Researcher: The target is a HicA family toxin from a type II toxin-antitoxin system: MSKLPRDVPGDQLIRALARAGWYQNHQVGSHVTLRHNEKPGKKLVIPVHPGRSLKPKILQRILREAELTIERPKELL

The starting binder is a nanobody, numbered sequentially along its chain: QVQLQESGGGLVQAGGSLRLSCAASGRTYSITQMGWFRQAPGKEREFVATIIVQIGLTYYTDSVKGRFTISRDNAKNTVYLQMNSLKPDDTAVYYCAAARAVTLETDDEGRYNYWGQGTQVTVSS

The predicted pose of the binder on its target:
């Protein structure tokens, strides 16, 4: 059985999304909001908890909202 | 429509380093994710590392974390695997793979649409 990634921390995802133009707009508690200069009105909200990685469904949702083409994981069928 | 060619394999002593390259050619505009798999003699092919091309997000199998680094040339359709602190257990044929759609099932070979022919890496003790 394939395993979804369970070791991607939120700060790593934020750094990766910066390569596609998503910048940190603000943070409330553990949640960082990213925006994109070419996508007004769009935002991504990324949980960042020290020592914790993103849950697979949260990672998938964020990547989908960032408009990446993503296949649906088999475990969600 | 997409061809992948690995290079950089060879023989290296334990503790050494080696850098693999995978060059993509053809209709490469459709590639969203590239990765490396390896197959040791008598074993099933196993996932090593993957990179989501557009954002550079990487993921590694546990046994190579901290020793291997996947990267991509920002101007080319070429992916690299830098392998440091090599162990005899890393001996395998290494295959490059590419996907048209990003997959979080990173170790599922069926999610990768294109495959190279492999390059041999041999780590002597």
């Amino acid at each position: 059985m394939s395993k979804l990634p369970r070791d991607v921390p939120g700060d790593q995802l934020i750094r990766a999304l910066a390569r596609a133009g998503w910048y940190q707009n603000h943070q409330v508690g553990s949640h960082v909001t990213l925006r994109h200069n070419e996508k007004p009105g769009k935002k991504l909200v990324i949980p960042v908890h020290p020592g914790r990685s993103l849950k697979p469904k949260i990672l998938q949702r964020i990547l989908r909202e960032a408009e990446l083409t993503i296949e649906r994981p088999k475990e969600l069928l | 429509q997409v061809q992948l060619q690995e290079s950089g394999g060879g023989l290296v002593q334990a503790g050494g380093s080696l850098r693999l390259s995978c060059a993509a050619s053809g209709r490469t505009y459709s590639i969203t994710q590239m990765g490396w798999f390896r197959q040791a003699p008598g074993k099933e092919r196993e996932f090593v590392a993957t990179i989501i091309v557009q954002i550079g997000l990487t993921y590694y199998t546990d046994s190579v974390k901290g020793r291997f680094t996947i990267s991509r040339d920002n101007a080319k359709n070429t992916v690299y695997l830098q392998m440091n602190s090599l162990k005899p257990d890393d001996t395998a044929v290494y295959y490059c793979a590419a996907a048209r759609a990003v997959t979080l099932e990173t170790d599922d070979e069926g999610r990768y649409n294109y495959w190279g022919q492999g390059t041999q890496v041999t780590v002597s003790s």

Where does it sit?

Modeller: Its CDR2 and CDR3 loops cover a largely nonpolar site formed by target helices carrying Ala16, Leu17 and Leu59, and loops carrying Pro5, Val8 and Leu68. All structures and outcomes here are computed, not measured.

Researcher: What is the expected affinity change for Ile55Gln, in CDR2?

Modeller: A large predicted decrease. Ile55 rests against target Ala16, Leu17 and Leu68, whereas the glutamine design has no reliable placement. A polar amide probably suits that greasy patch poorly.

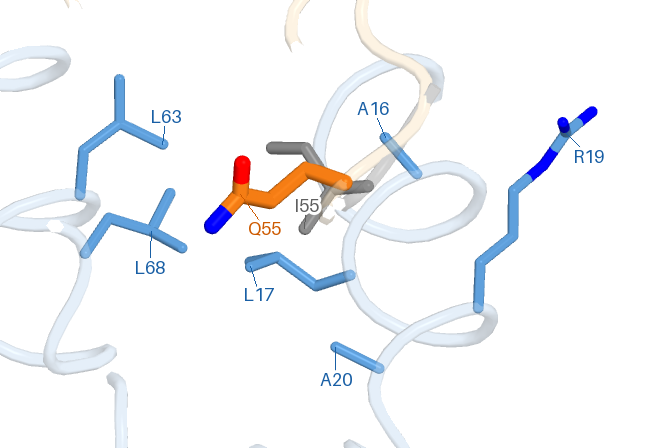
Ile55Gln overlaid on the parent's pose near target Ala16, Leu17 and Leu68, with the old side chain gray, the new orange and the target blue. The close-ups each come from a single predicted structure, whose polar contacts are dashed; the text counts only contacts that most of the models share.

Researcher: What consequence do Ile55Val, Leu57Phe, Leu104Asp and Asp108Phe have together?

Modeller: Predicted binding becomes much weaker, with no dependable pose. In the parent, Leu57 touches target Val8, Gln12 and Ala16, while CDR3's Asp108 pairs with target Lys74 and Leu104 meets target Pro5, Leu59, Gln60 and Ile70. Burying a charge at 104 could be costly, but no edit is isolated.

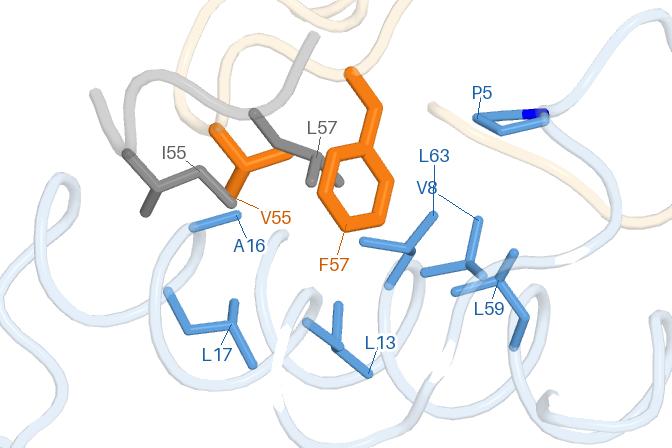
Leu57Phe and Ile55Val near target Val8, Ala16 and Leu17.

Researcher: Any binding benefit from Leu104Val with Asp108Asn?

Modeller: No predicted benefit, no harm. The shorter valine loses target Ile70, and neutral Asn108 gives up the salt bridge. The binder shifts, bringing its Ile52 and Val102 against target Leu63, which may compensate. The parent stays.

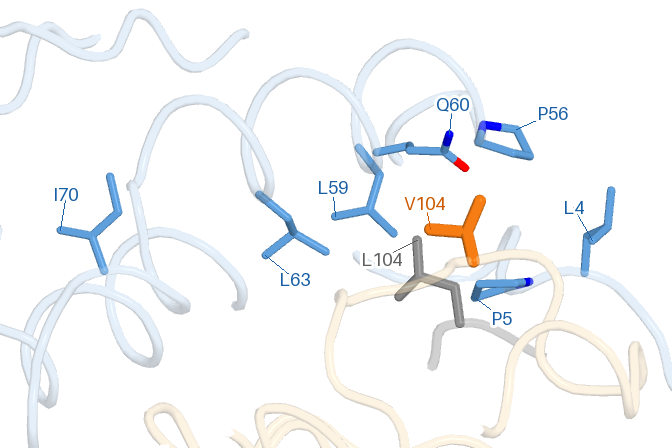
Leu104Val near target Pro5, Leu59, Gln60 and Ile70.

Researcher: With Ile52Val, Gly56Arg, Glu105Tyr and Thr106Ile, is binding tightened or loosened?

Modeller: Loosened, by the look of the prediction, and the pose is uncertain. The parent's Glu105 hydrogen-bonds to target Lys74's backbone, while Ile52, Gly56 and Thr106 only graze target Leu63, Arg19 and Pro5, respectively. Arg56 might repel target Arg19, though any of the edits could contribute.

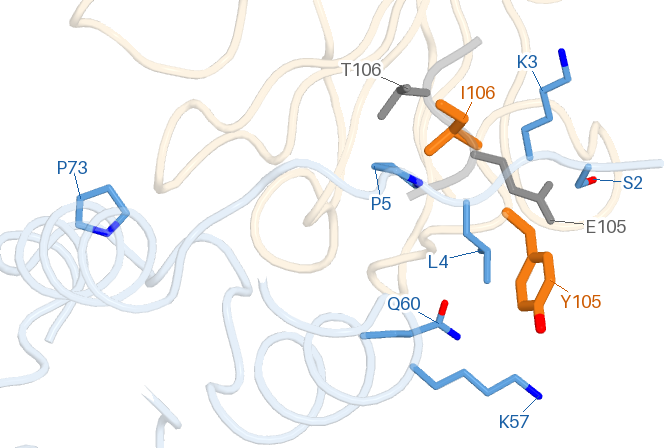
Glu105Tyr and Thr106Ile near target Ser2, Pro5 and Pro73.

Researcher: What affinity change is expected for Ile55Leu, Gly56Gln, Leu104Tyr and Arg111Asp?

Modeller: A large computed decrease, with no credible placement. The edits reshape two nonpolar contacts and reverse the charge of CDR3's Arg111, which pairs with target Glu71. Their effects cannot be separated.

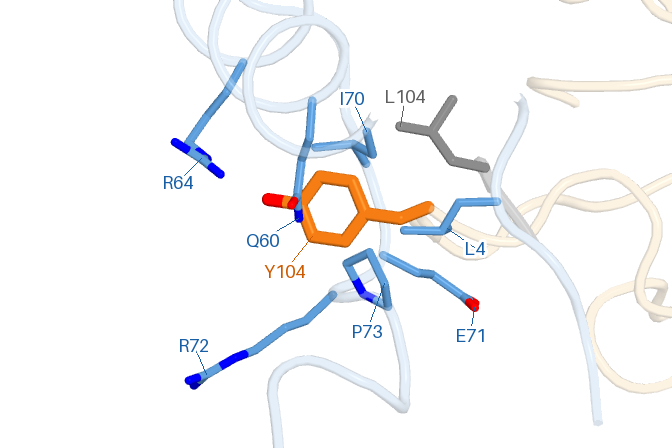
Leu104Tyr overlaid on the parent's pose near target Gln60 and Ile70.

Researcher: What do Ile52Pro, Ile55Leu, Tyr59Phe and Arg111Tyr do to binding?

Modeller: It is predicted to become much weaker, again without a trustworthy pose. Tyrosine cannot replace Arg111's salt bridge, and proline may distort CDR2, but neither can be singled out.

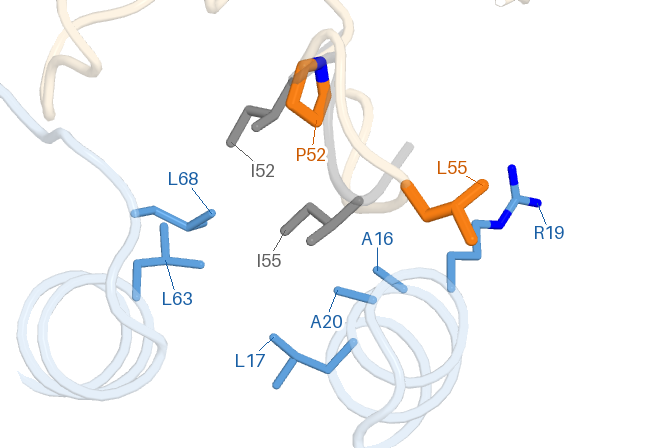
Ile55Leu and Ile52Pro overlaid on the parent's pose near target Leu17, Leu63 and Leu68.

Researcher: Any benefit from Tyr59Phe alone?

Modeller: Yes, a predicted benefit. CDR2's Tyr59 lies against target Pro5 and Asp7, while phenylalanine meets target Pro5 and Val8. Losing the hydroxyl probably lets the ring settle onto a more nonpolar surface. This design becomes the parent.

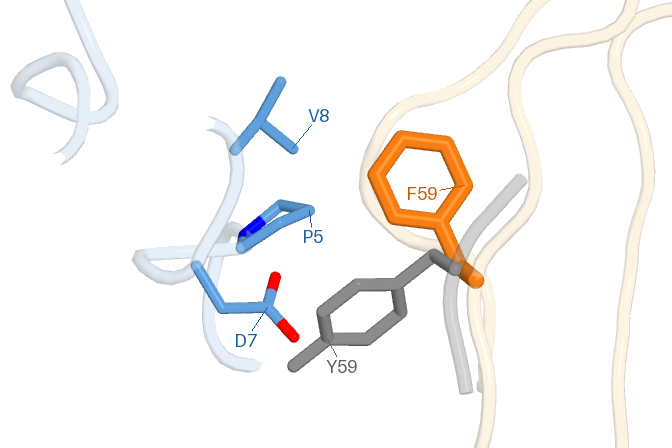
Tyr59Phe beside target Pro5, Asp7 and Val8.

Researcher: Does Thr106Leu, in CDR3, tighten or loosen binding?

Modeller: Seemingly neither, in the prediction. Leucine reaches target Pro5 where threonine has no lasting contact, but the binder's Arg111 loses its bridge to target Glu71. The two may cancel, and the edit is not kept.

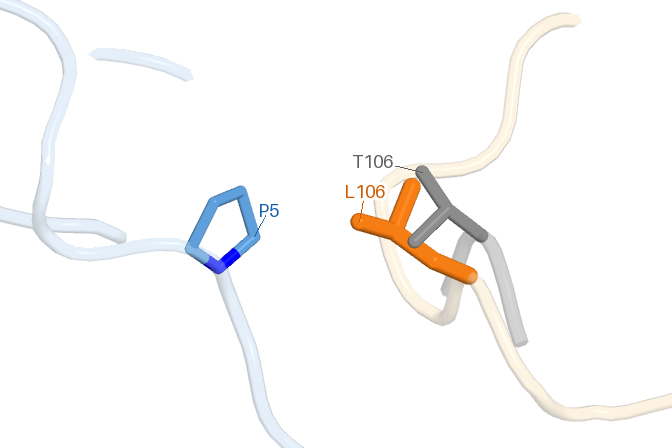
Thr106Leu beside target Pro5.

Researcher: What is the expected affinity change for Ile55Val alone?

Modeller: A predicted decrease. One carbon smaller, valine holds target Ala16 and Leu17 but loses Leu68. The pose shifts too, and the binder's Arg111 bridge breaks.

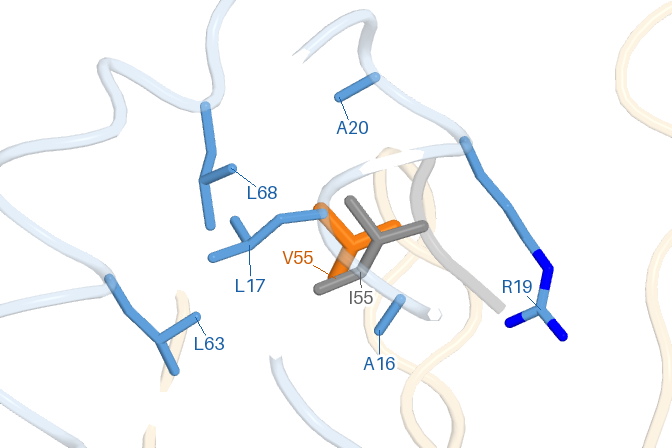
Ile55Val near target Ala16, Leu17 and Leu68.

Researcher: What consequence does Arg111Asp have by itself?

Modeller: Modelled binding becomes weaker. The bridge to target Glu71 disappears, the binder moves, and aspartate finds no steady partner. Since the Thr106Leu design loses that bridge without net harm, placing a negative charge near the target's glutamate may add to the cost.

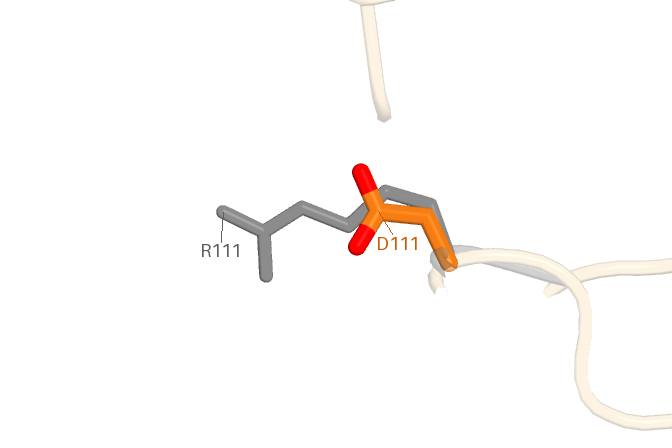
Arg111Asp with the old binder laid onto the new pose and no target residue close enough to draw.

Researcher: Any benefit from combining Ile55Val and Thr106Leu?

Modeller: None. The pair is a predicted liability. Leu106 reaches target Pro5, and Val55 now retains target Leu68, so losing that contact cannot be valine's whole story. The pose shifts, the binder's Arg111 bridge goes, and its Arg27 approaches target Arg72, a possible repulsion.

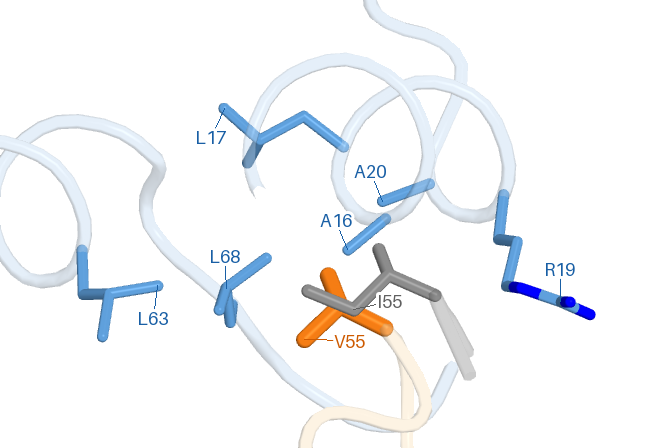
Ile55Val, from the paired design, near target Ala16, Leu17 and Leu68.

Researcher: With Arg100Met and Arg111Asp, is binding tightened or loosened?

Modeller: Greatly loosened, the prediction suggests. Binder position 100, in CDR3, has no steady contact either way. Besides losing the Arg111 bridge, the shifted binder pulls Leu57 off target Gln12 and Ala16, and framework Lys65 off target Asp7. Arg100 may support the loop indirectly.

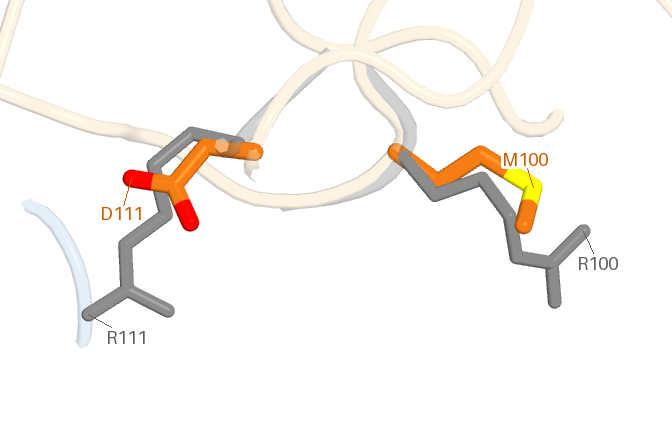
Arg111Asp and Arg100Met with the old binder laid onto the new pose and no target residue close enough to draw.

Researcher: What affinity change is expected for Phe59Tyr with Thr106Phe?

Modeller: A large predicted decrease. Tyr59 hydrogen-bonds to target Asp7 but leaves Val8, Phe106 touches target Pro5, and the binder's Gln54 loses target Ala20. This fits the earlier preference for phenylalanine at 59, though the bulky ring at 106 may contribute.

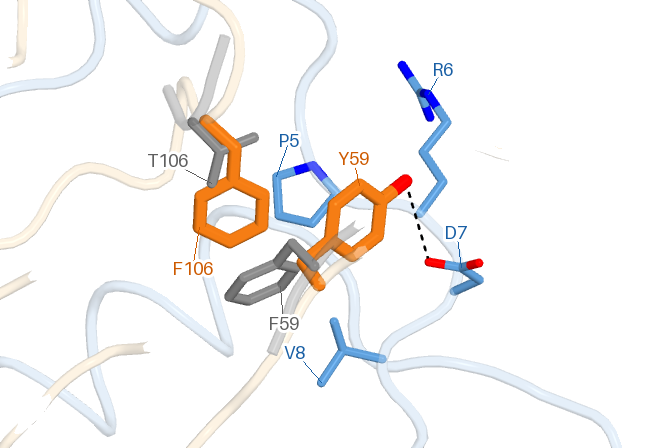
Phe59Tyr and Thr106Phe near target Pro5, Asp7 and Val8.

Researcher: What consequence do Thr32Gly, Ile55Val, Glu105Gly and Thr106Leu have?

Modeller: Predicted binding becomes stronger. The pose shifts, and Leu106 lies along target Lys3, Leu4 and Pro5, forming a backbone-to-backbone hydrogen bond with Lys3. The binder's Phe47 and Asp107 also engage that lysine, though its Arg111 bridge and Leu104's contact with target Leu59 go. Val55 keeps isoleucine's partners, Gly32 in CDR1 brushes target Ile70, and Gly105 only skims target Ser2, where glutamate packs.

Ile55Val with Thr106Leu fares worse without the glycines, so one or both probably permit this arrangement. All four edits enter the parent.

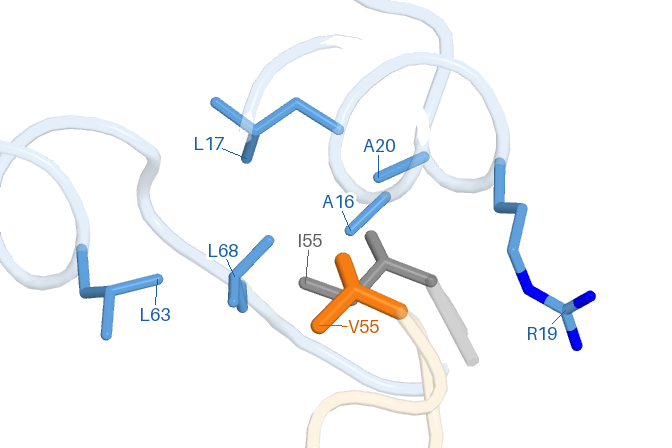
Ile55Val, from the four-edit design, near target Ala16, Leu17 and Leu68.

Researcher: Any benefit from Gly56Glu with Thr103Val?

Modeller: Yes, a computed benefit. Where glycine hardly reaches target Arg19, glutamate lies against it and forms a salt bridge. Binder position 103, in CDR3, has no steady contact before or after, so the charge pair is the likelier cause, though it is not isolated. Both edits carry forward.

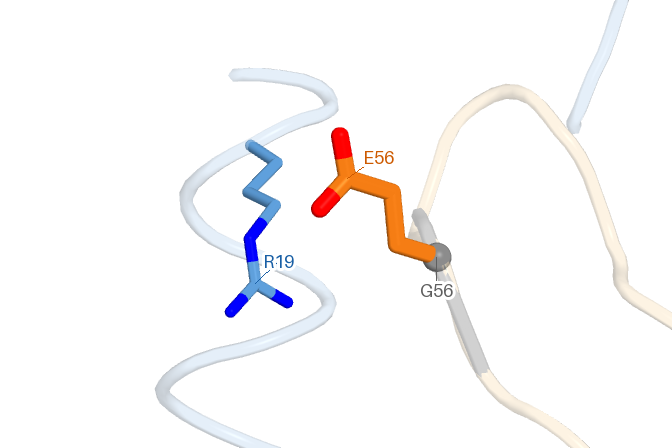
Gly56Glu beside target Arg19.

Researcher: Does Gly105Glu tighten or loosen binding?

Modeller: It loosens it sharply, in the prediction. Glutamate touches target Ser2 and Pro73 and hydrogen-bonds to target Lys74's backbone, while the binder's Asp62 pairs with target Lys3. These added contacts do not explain the loss. Perhaps this loop arrangement needs glycine's backbone freedom.

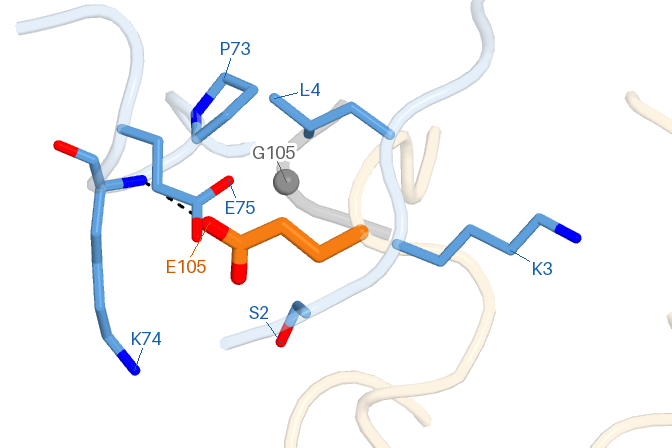
Gly105Glu near target Ser2, Pro73 and Lys74.

Researcher: What is the expected affinity change for Gln54Lys, Glu56Tyr, Val102Asn and Leu104Trp?

Modeller: A large predicted decrease, with no reliable pose. The parent's Gln54 and Val102 both touch target Leu68, Glu56 pairs with target Arg19, and Leu104 meets target Pro5 and Gln60. Added polarity, a lost charge pair and crowding by tryptophan are all possible causes.

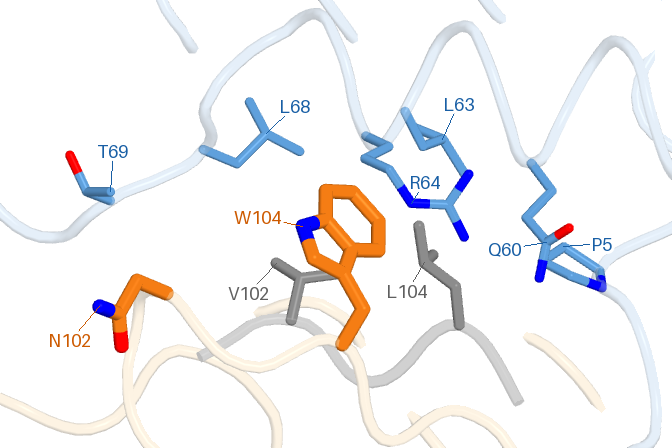
Leu104Trp and Val102Asn overlaid on the parent's pose near target Pro5, Gln60 and Leu68.

Researcher: Which design is best overall?

Modeller: The one carrying Thr32Gly, Ile55Val, Gly56Glu, Tyr59Phe, Thr103Val, Glu105Gly and Thr106Leu. It is predicted to bind far better than the start, with a confidently modelled interface.

Its sequence is: QVQLQESGGGLVQAGGSLRLSCAASGRTYSIGQMGWFRQAPGKEREFVATIIVQVELTFYTDSVKGRFTISRDNAKNTVYLQMNSLKPDDTAVYYCAAARAVVLGLDDEGRYNYWGQGTQVTVSS

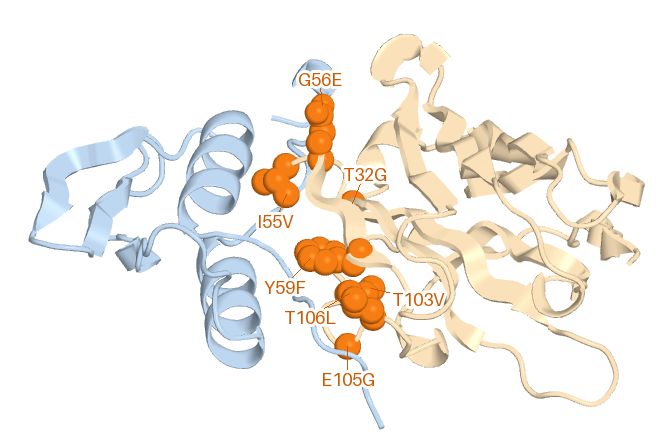
The whole final complex, with the target pale blue, the binder pale orange and side chains that differ from the start as orange spheres.

Researcher: What does this target want from a binder?

Modeller: The predictions favor nonpolar CDR2 side chains: a branched one at 55 against target Ala16, Leu17 and Leu68, leucine at 57 on target Val8 and Ala16, and phenylalanine at 59 on target Pro5 and Val8. Around these, the best design pairs Glu56 with target Arg19 and Lys65 with target Asp7.

In CDR3, they favor modest aliphatic side chains at 102 and 104, and glycine at 105 alongside Leu106, which joins Asp107 in gripping target Lys3. Val55 and Leu106 appear in an improved design only once the glycines are present.

They argue against glutamine at 55, tyrosine at 59, aspartate at 111 and restoring glutamate at 105 in the rearranged loop. Large aromatics at 104 or 106 are also suspect, though they appear only alongside other edits.